Designing a minibinder against the toxin RelE

The target was the addiction module toxin RelE from Candidatus Taylorbacteria. Every complex described here was modeled, and every outcome is a prediction drawn from those models, not a measurement.

Target sequence: MEYKIVPTKTFERTLKKLDRAVAKRALAKINKLRNNTGEIIRLHFTPKGLEGLYKYKIGEWRVLLWLDESKKEITLYRVGHRKEIYRNL

Starting design: GEEESEDEEEDALMLYGLFMDLVAEAIENSDDEEKAEMVREWLEDPEFREMMRIGIEAARREAQ

Predicted structure:
């Protein structure tokens, strides 16, 4: 059963900051997560309340996302270069 | 290894950014006790504090 991809307003803002070619590639890779979540990675540490937080690597870019296996949903939170994804918008 | 250390720093940076987002949101909504309690519990967790230390150091290096 495939996953529903749910972008957030924050994700859309960070996506718009990427070069068009990078954004297109990122969206294509993200769409594949609907049928295969095997490449998403748990963070080394997540505090209480953030247990569903994962990252997905696309070259030097990262997607920060929430995985809800019971609802079969992936909520996209942020996308950006690995060294810049922490910055507040 | 160094690659694992870099991944730990990357994760620390991501958590630092998320934490700063939550703090900013709590400030804007002065009556958001749920977020305030969550932030307080995190700051009391030694492992979270270590990740924040790593993230802050990494962010400082990137700002040079």
């Amino acid at each position: 059963m495939e996953y529903k991809i749910v972008p957030t307003k924050t994700f859309e803002r960070t996506l718009k900051k990427l070069d068009r070619a990078v954004a297109k590639r990122a969206l294509a890779k993200i769409n594949k997560l609907r049928n295969n979540t095997g490449e998403i990675i748990r963070l080394h540490f997540t505090p209480k309340g953030l247990e569903g937080l994962y990252k997905y690597k696309i070259g030097e870019w990262r997607v920060l996302l929430w995985l809800d296996e019971s609802k079969k949903e992936i909520t996209l939170y942020r996308v950006g270069h690995r060294k810049e994804i922490y910055r507040n918008l | 290894g160094e690659e694992e250390s870099e991944d730990e720093e990357e994760d620390a940076l991501m958590l630092y950014g998320l934490f700063m987002d939550l703090v900013a949101e709590a400030i804007e909504n002065s009556d958001d006790e749920e977020k305030a309690e969550m932030v307080r519990e995190w700051l009391e967790d030694p492992e979270f504090r270590e990740m924040m230390r790593i993230g802050i150091e990494a962010a400082r290096r990137e700002a040079q």

The starting design had 64 residues in three helices. Its first helix set Asp7, Glu10, Asp11 and Asp21 against lysines and arginines of the target, with Leu13, Met14, Leu15, Tyr16 and Leu18 supplying nonpolar contact. Binder Trp42, on the second helix, and Glu47, Phe48 and Met51, on the third, gathered around the target loop running from Phe45 to Leu50. The end of the third helix reached target Lys83 and Tyr86.

1. The first mutant combined D21N and W42F, and it ranked lower than the starting design. Binder Asp21 had formed a salt bridge with target Arg78 and a hydrogen bond with Tyr77, while binder Trp42 had rested on target Pro47 and Leu50 and bonded to the Lys48 backbone. Asparagine lacks the charge, and phenylalanine the ring NH. The mutant could not be placed reliably, and neither substitution could be singled out.

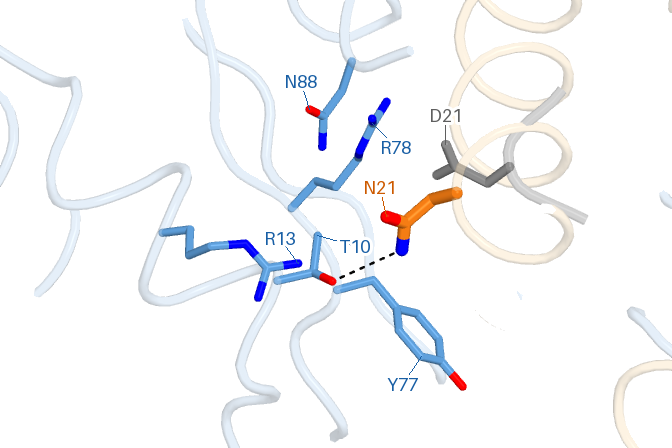
D21N near target Tyr77 and Arg78, with the old side chain gray, the new one orange and target residues blue. Here and below, any dashes link polar atoms that lie close in one sampled model; the text goes by what most predictions agree on, which may be fewer bonds.

2. D11L, in the first helix, was disfavored by the calculation. The aspartate had touched target Leu43, paired with Lys55 and hydrogen-bonded to both the backbone and side chain of His44. Leucine can make none of those polar bonds, which may be why no dependable arrangement emerged.

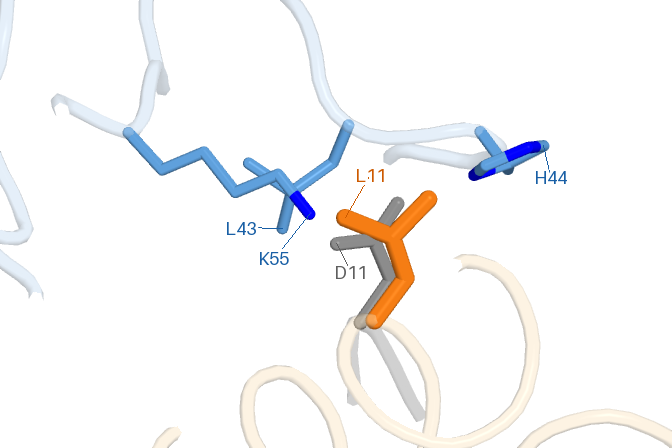
D11L laid onto the earlier design's pose, with target Leu43, His44 and Lys55.

3. With E10A, the design ranked lower. Binder Glu10 had formed salt bridges with target Lys55 and Arg62, and without it the binder's placement was uncertain. This positive patch probably needed an acidic partner.

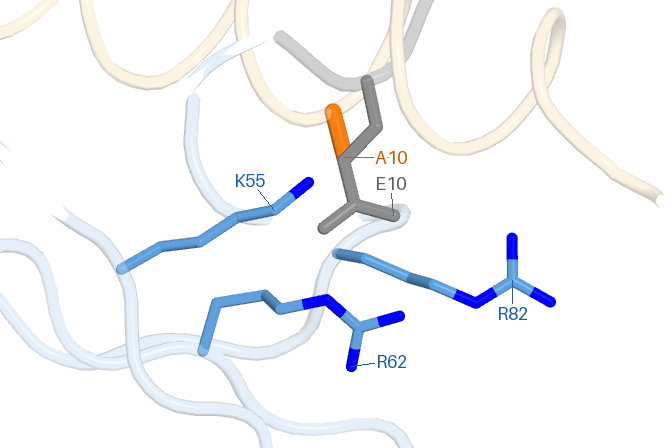
E10A beside target Lys55, Arg62 and Arg82.

4. M14I ranked higher and became the best design so far. Methionine had lain against target Lys55, Arg62 and Ile85, whereas isoleucine kept Ile85 and reached Leu64. A compact, branched side chain plausibly suited these nonpolar neighbors better. Elsewhere, binder Glu41 gained a salt bridge with target Lys48, and binder Asp21 lost its bond to target Tyr77.

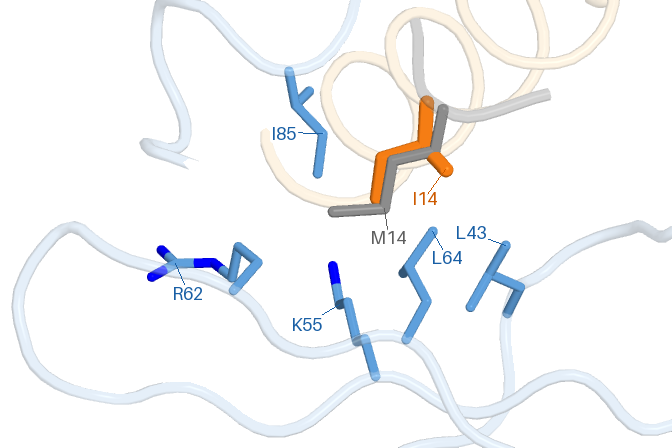
M14I among target Lys55, Arg62, Leu64 and Ile85.

5. Together, D21H and E47L ranked lower than the M14I design. Histidine gave up the salt bridge to target Arg78 and bonded to the backbone of Leu89. Leucine only grazed target Phe45, where the glutamate had rested, and binder Leu18 lost contact with target Tyr77 and Arg78. Either substitution could have been responsible.

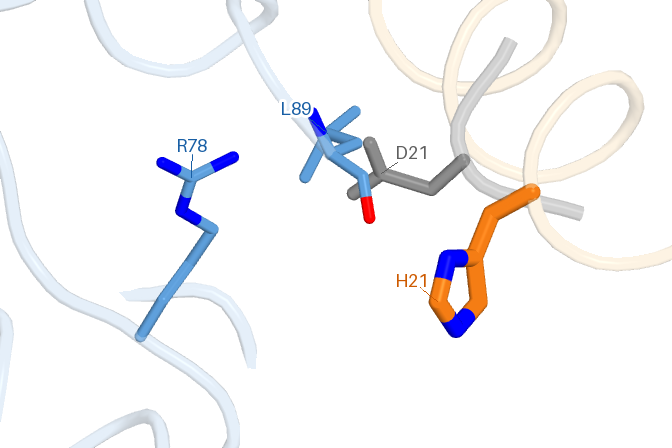
D21H with target Arg78 and Leu89.

6. The pair D7S and L18F was favored by the calculation, and both were carried forward. Binder Leu18 had touched target Leu64, Tyr77 and Arg78; phenylalanine settled among target Leu50, Leu53, Trp66 and Tyr77. Serine replaced salt bridges to target Lys55 and Lys57 with a hydrogen bond to Lys55. Filling a nonpolar, partly aromatic pocket with a ring seems a likely benefit, although neither substitution was tested alone.

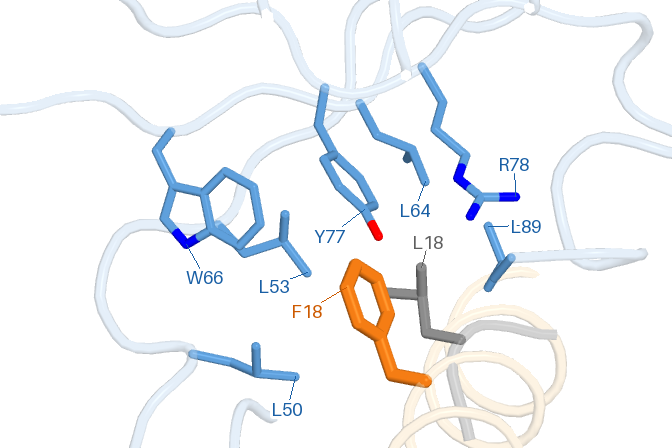
L18F among target residues including Leu50, Leu53, Trp66 and Tyr77.

7. Next came E8L, which ranked higher and joined the best design so far. Both side chains lay against target His44, but leucine may have offered that ring a better nonpolar surface. Binder Leu15 also gained contact with target Pro47.

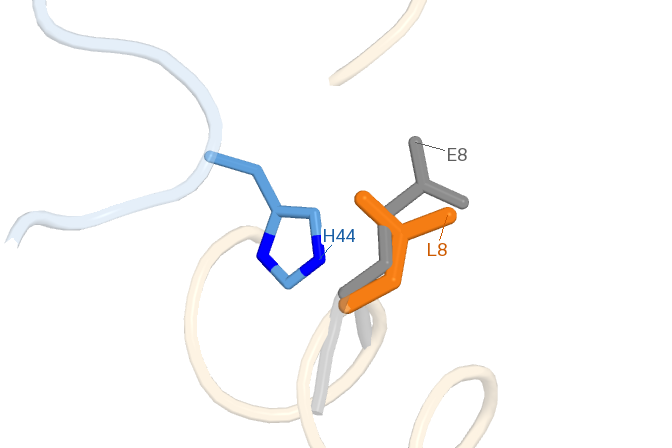
E8L next to target His44.

8. The third-helix substitution E47W ranked far lower. Tryptophan leaned on target Phe45 just as glutamate had, so the contacts did not explain the drop. The large ring may have been difficult to accommodate beside the loop.

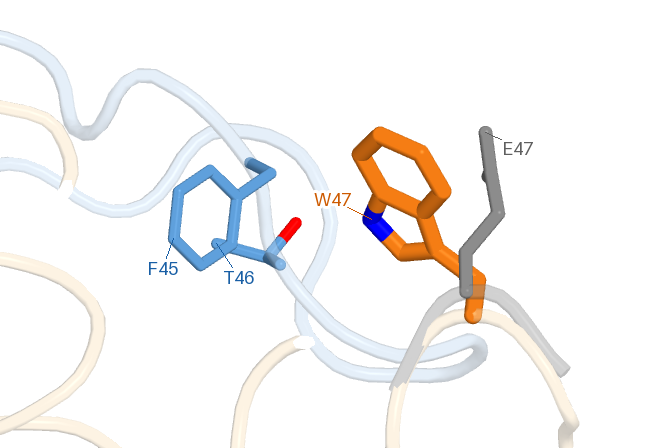
E47W with target Phe45 and Thr46, the old binder laid onto the new pose.

9. A mutant carrying M38L, A59L and E62M ranked higher, and all three substitutions were kept. Binder positions 38 and 59 had lacked any lasting contact; now the first leucine met target Lys48 and the second brushed Tyr86. Binder Glu62 had hydrogen-bonded to target Tyr86 and paired with Arg87, whereas methionine lay against the tyrosine. Added nonpolar contact with both loops may have helped, but the credit could not be divided.

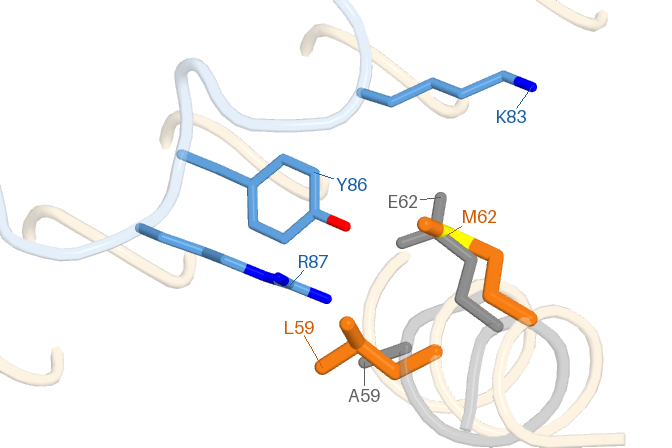
E62M and A59L near target Lys83, Tyr86 and Arg87.

10. L8F with E47S was disfavored by the calculation. The new side chains still met target His44 and Phe45, respectively, and binder Glu4 even gained a hydrogen bond to that histidine. The contacts left the decline unexplained.

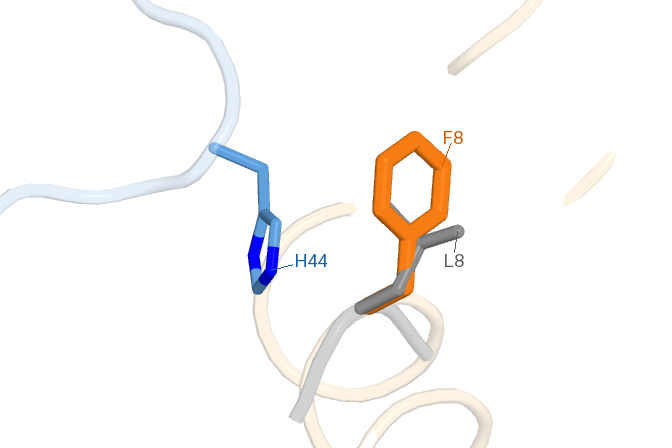
L8F beside target His44.

11. On its own, W42M ranked far lower. Methionine retained contact with target Pro47 but lost Leu50 and the hydrogen bond to the Lys48 backbone. Tryptophan apparently supplied both a broad surface and a hydrogen-bond donor, a combination also missing from the phenylalanine in the first mutant.

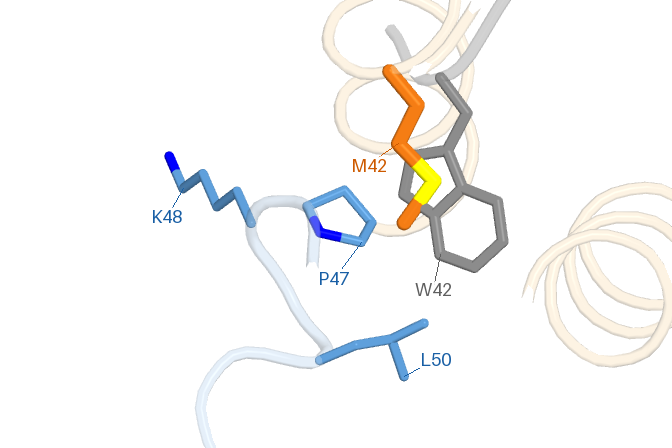
W42M with target Pro47, Lys48 and Leu50.

12. E47G left the ranking about unchanged and was not adopted. Glycine scarcely reached target Phe45, so the glutamate's contact there seemed dispensable. This suggests that E47W had suffered from what it added, and hints that L8F was the costlier half of the tenth mutant.

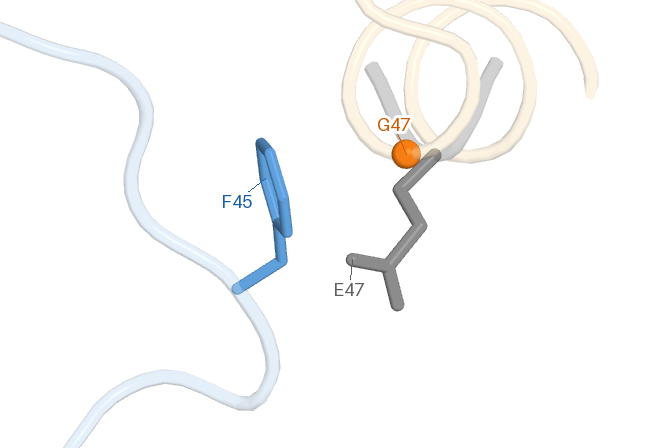
E47G next to target Phe45.

13. The second-helix substitution A36V ranked about level with the best design so far and was set aside. Neither alanine nor valine made sustained contact with the target, consistent with a position outside the interface.

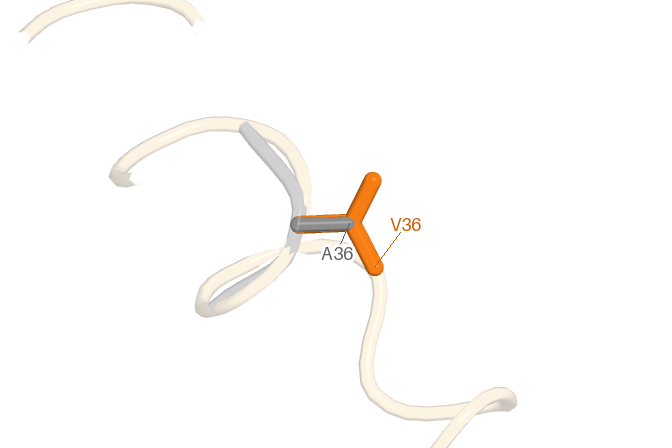
A36V, with no target residue close enough to be drawn.

14. In combination, L8N, L15F and L59I ranked far lower. Asparagine nearly lost touch with target His44, while isoleucine made fuller contact with Tyr86. Phenylalanine kept target Leu43, Phe45 and Pro47 and added Thr46 and Leu50. More contact therefore did not mean a better design. Crowding of the loop or the loss of binder Leu8 might account for the result, but the two were not separated.

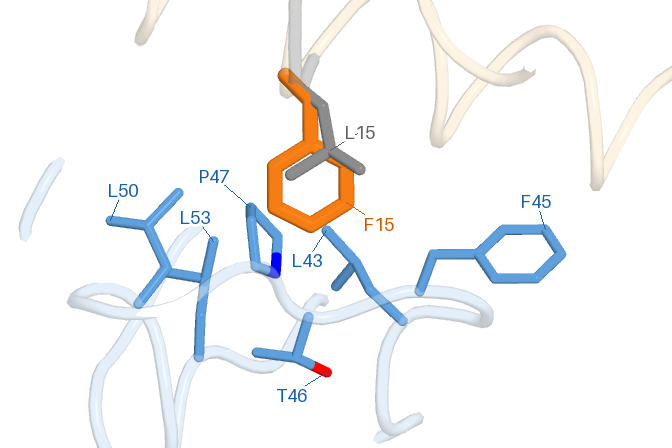
L15F among target Leu43, Phe45, Thr46, Pro47, Leu50 and Leu53.

15. E4Q and L15S were strongly disfavored by the calculation. Binder Glu4 had only skimmed target His44, and glutamine found no stable partner. Serine exchanged leucine's contacts with target Leu43, Phe45 and Pro47 for a hydrogen bond to the Phe45 backbone, and binder Phe48 also lost target Phe45. Disruption of this nonpolar cluster was the likelier cause, though L15S was not tried alone.

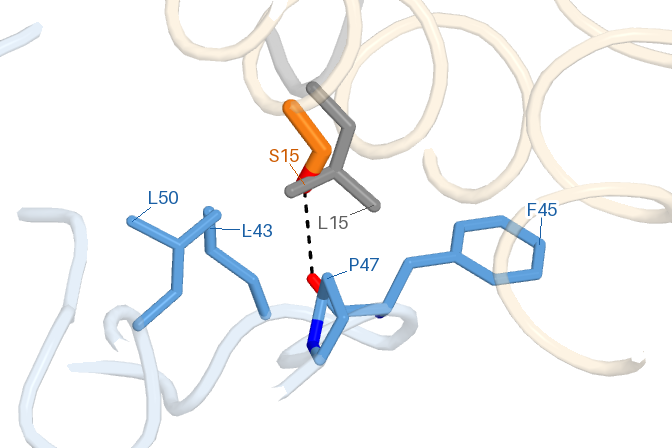
L15S with target Leu43, Phe45, Pro47 and Leu50.

16. With A12G, D21Q and E47G, the ranking stayed about the same, and none was retained. Binder position 12 remained without a regular partner, and Gly47 again hardly reached target Phe45. Binder Asp21 by now only brushed target Arg78, and glutamine rested on Leu89 instead. The charge at position 21 seemed to matter little at this stage.

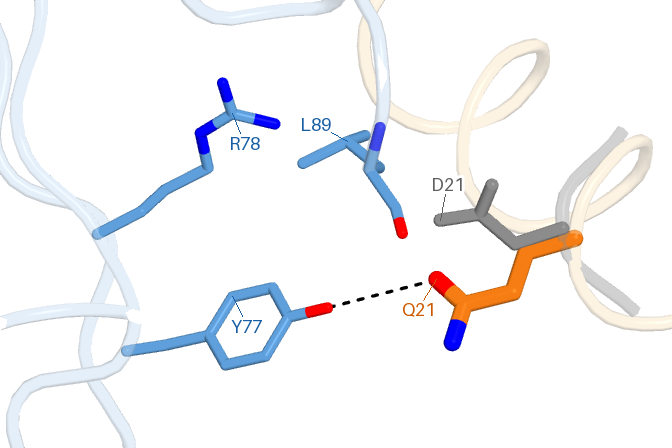
D21Q near target Tyr77, Arg78 and Leu89.

17. E3P made no appreciable difference to the ranking and was not kept. Neither residue engaged the target consistently, although binder Glu4 gained a hydrogen bond to target His44. Proline is often tolerated at the start of a helix, which may have applied here.

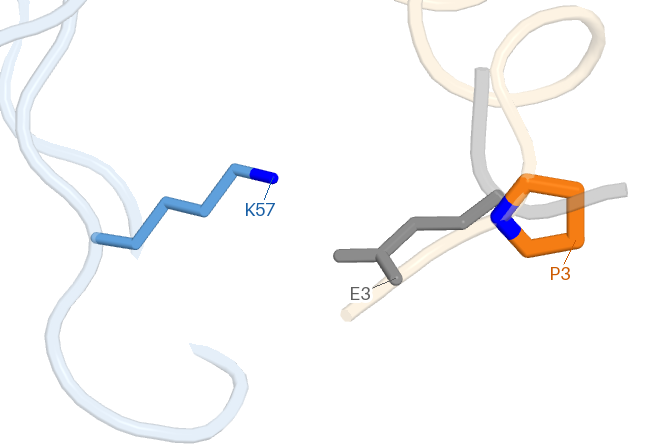
E3P with target Lys57.

18. The mutant with L13G, E41Q and L59E ranked lower. Glycine lost most of leucine's contact with target Tyr86, and glutamine gave up the salt bridge to Lys48. Binder Glu59 merely grazed target Tyr86 and Arg87. Lost packing, lost charge pairing and glycine's tendency to loosen a helix could each have contributed.

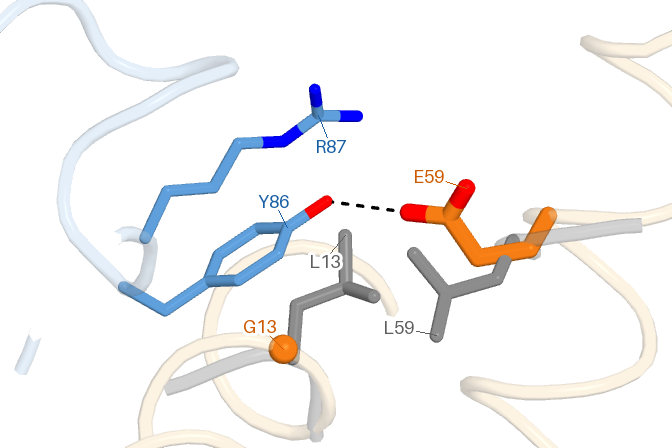
L59E and L13G near target Tyr86 and Arg87.

The best design overall was the ninth mutant, carrying D7S, E8L, M14I, L18F, M38L, A59L and E62M. It ranked far higher than the starting design, and its interface was predicted with confidence.

Final design: GEEESESLEEDALILYGFFMDLVAEAIENSDDEEKAELVREWLEDPEFREMMRIGIEALRRMAQ

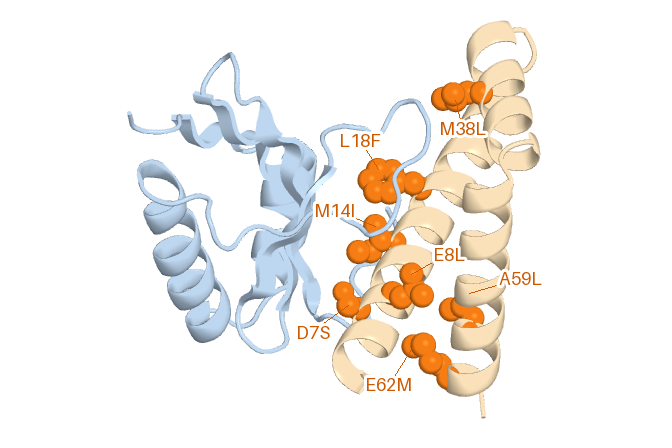
The whole final complex, with the target pale blue, the binder pale orange and side chains that differ from the start as orange spheres.

Against this target, the predictions favored a first helix that combined acidic and nonpolar side chains. Binder Glu10 and Asp11 engaged target Lys55, Arg62 and His44, and a nonpolar replacement for either was disfavored. Binder Ile14, against target Leu64 and Ile85, and binder Leu8, against target His44, each helped alone. Evidence from combined substitutions supported an aromatic ring at binder position 18, in the pocket by target Trp66, and leucine at position 15, beside target Phe45.

On the binder's other helices, the predictions most clearly favored Trp42, which both covered the target loop and bonded to its backbone. With less certainty, they supported binder Leu38 and Glu41 at target Lys48, and binder Leu13 and Met62 at target Tyr86. Binder Phe48 and Met51 lay against target Phe45 but were never varied. The calculations argued against shrinking binder Trp42 or placing tryptophan at position 47, and more tentatively against making Leu8 or Leu15 either polar or bulkier.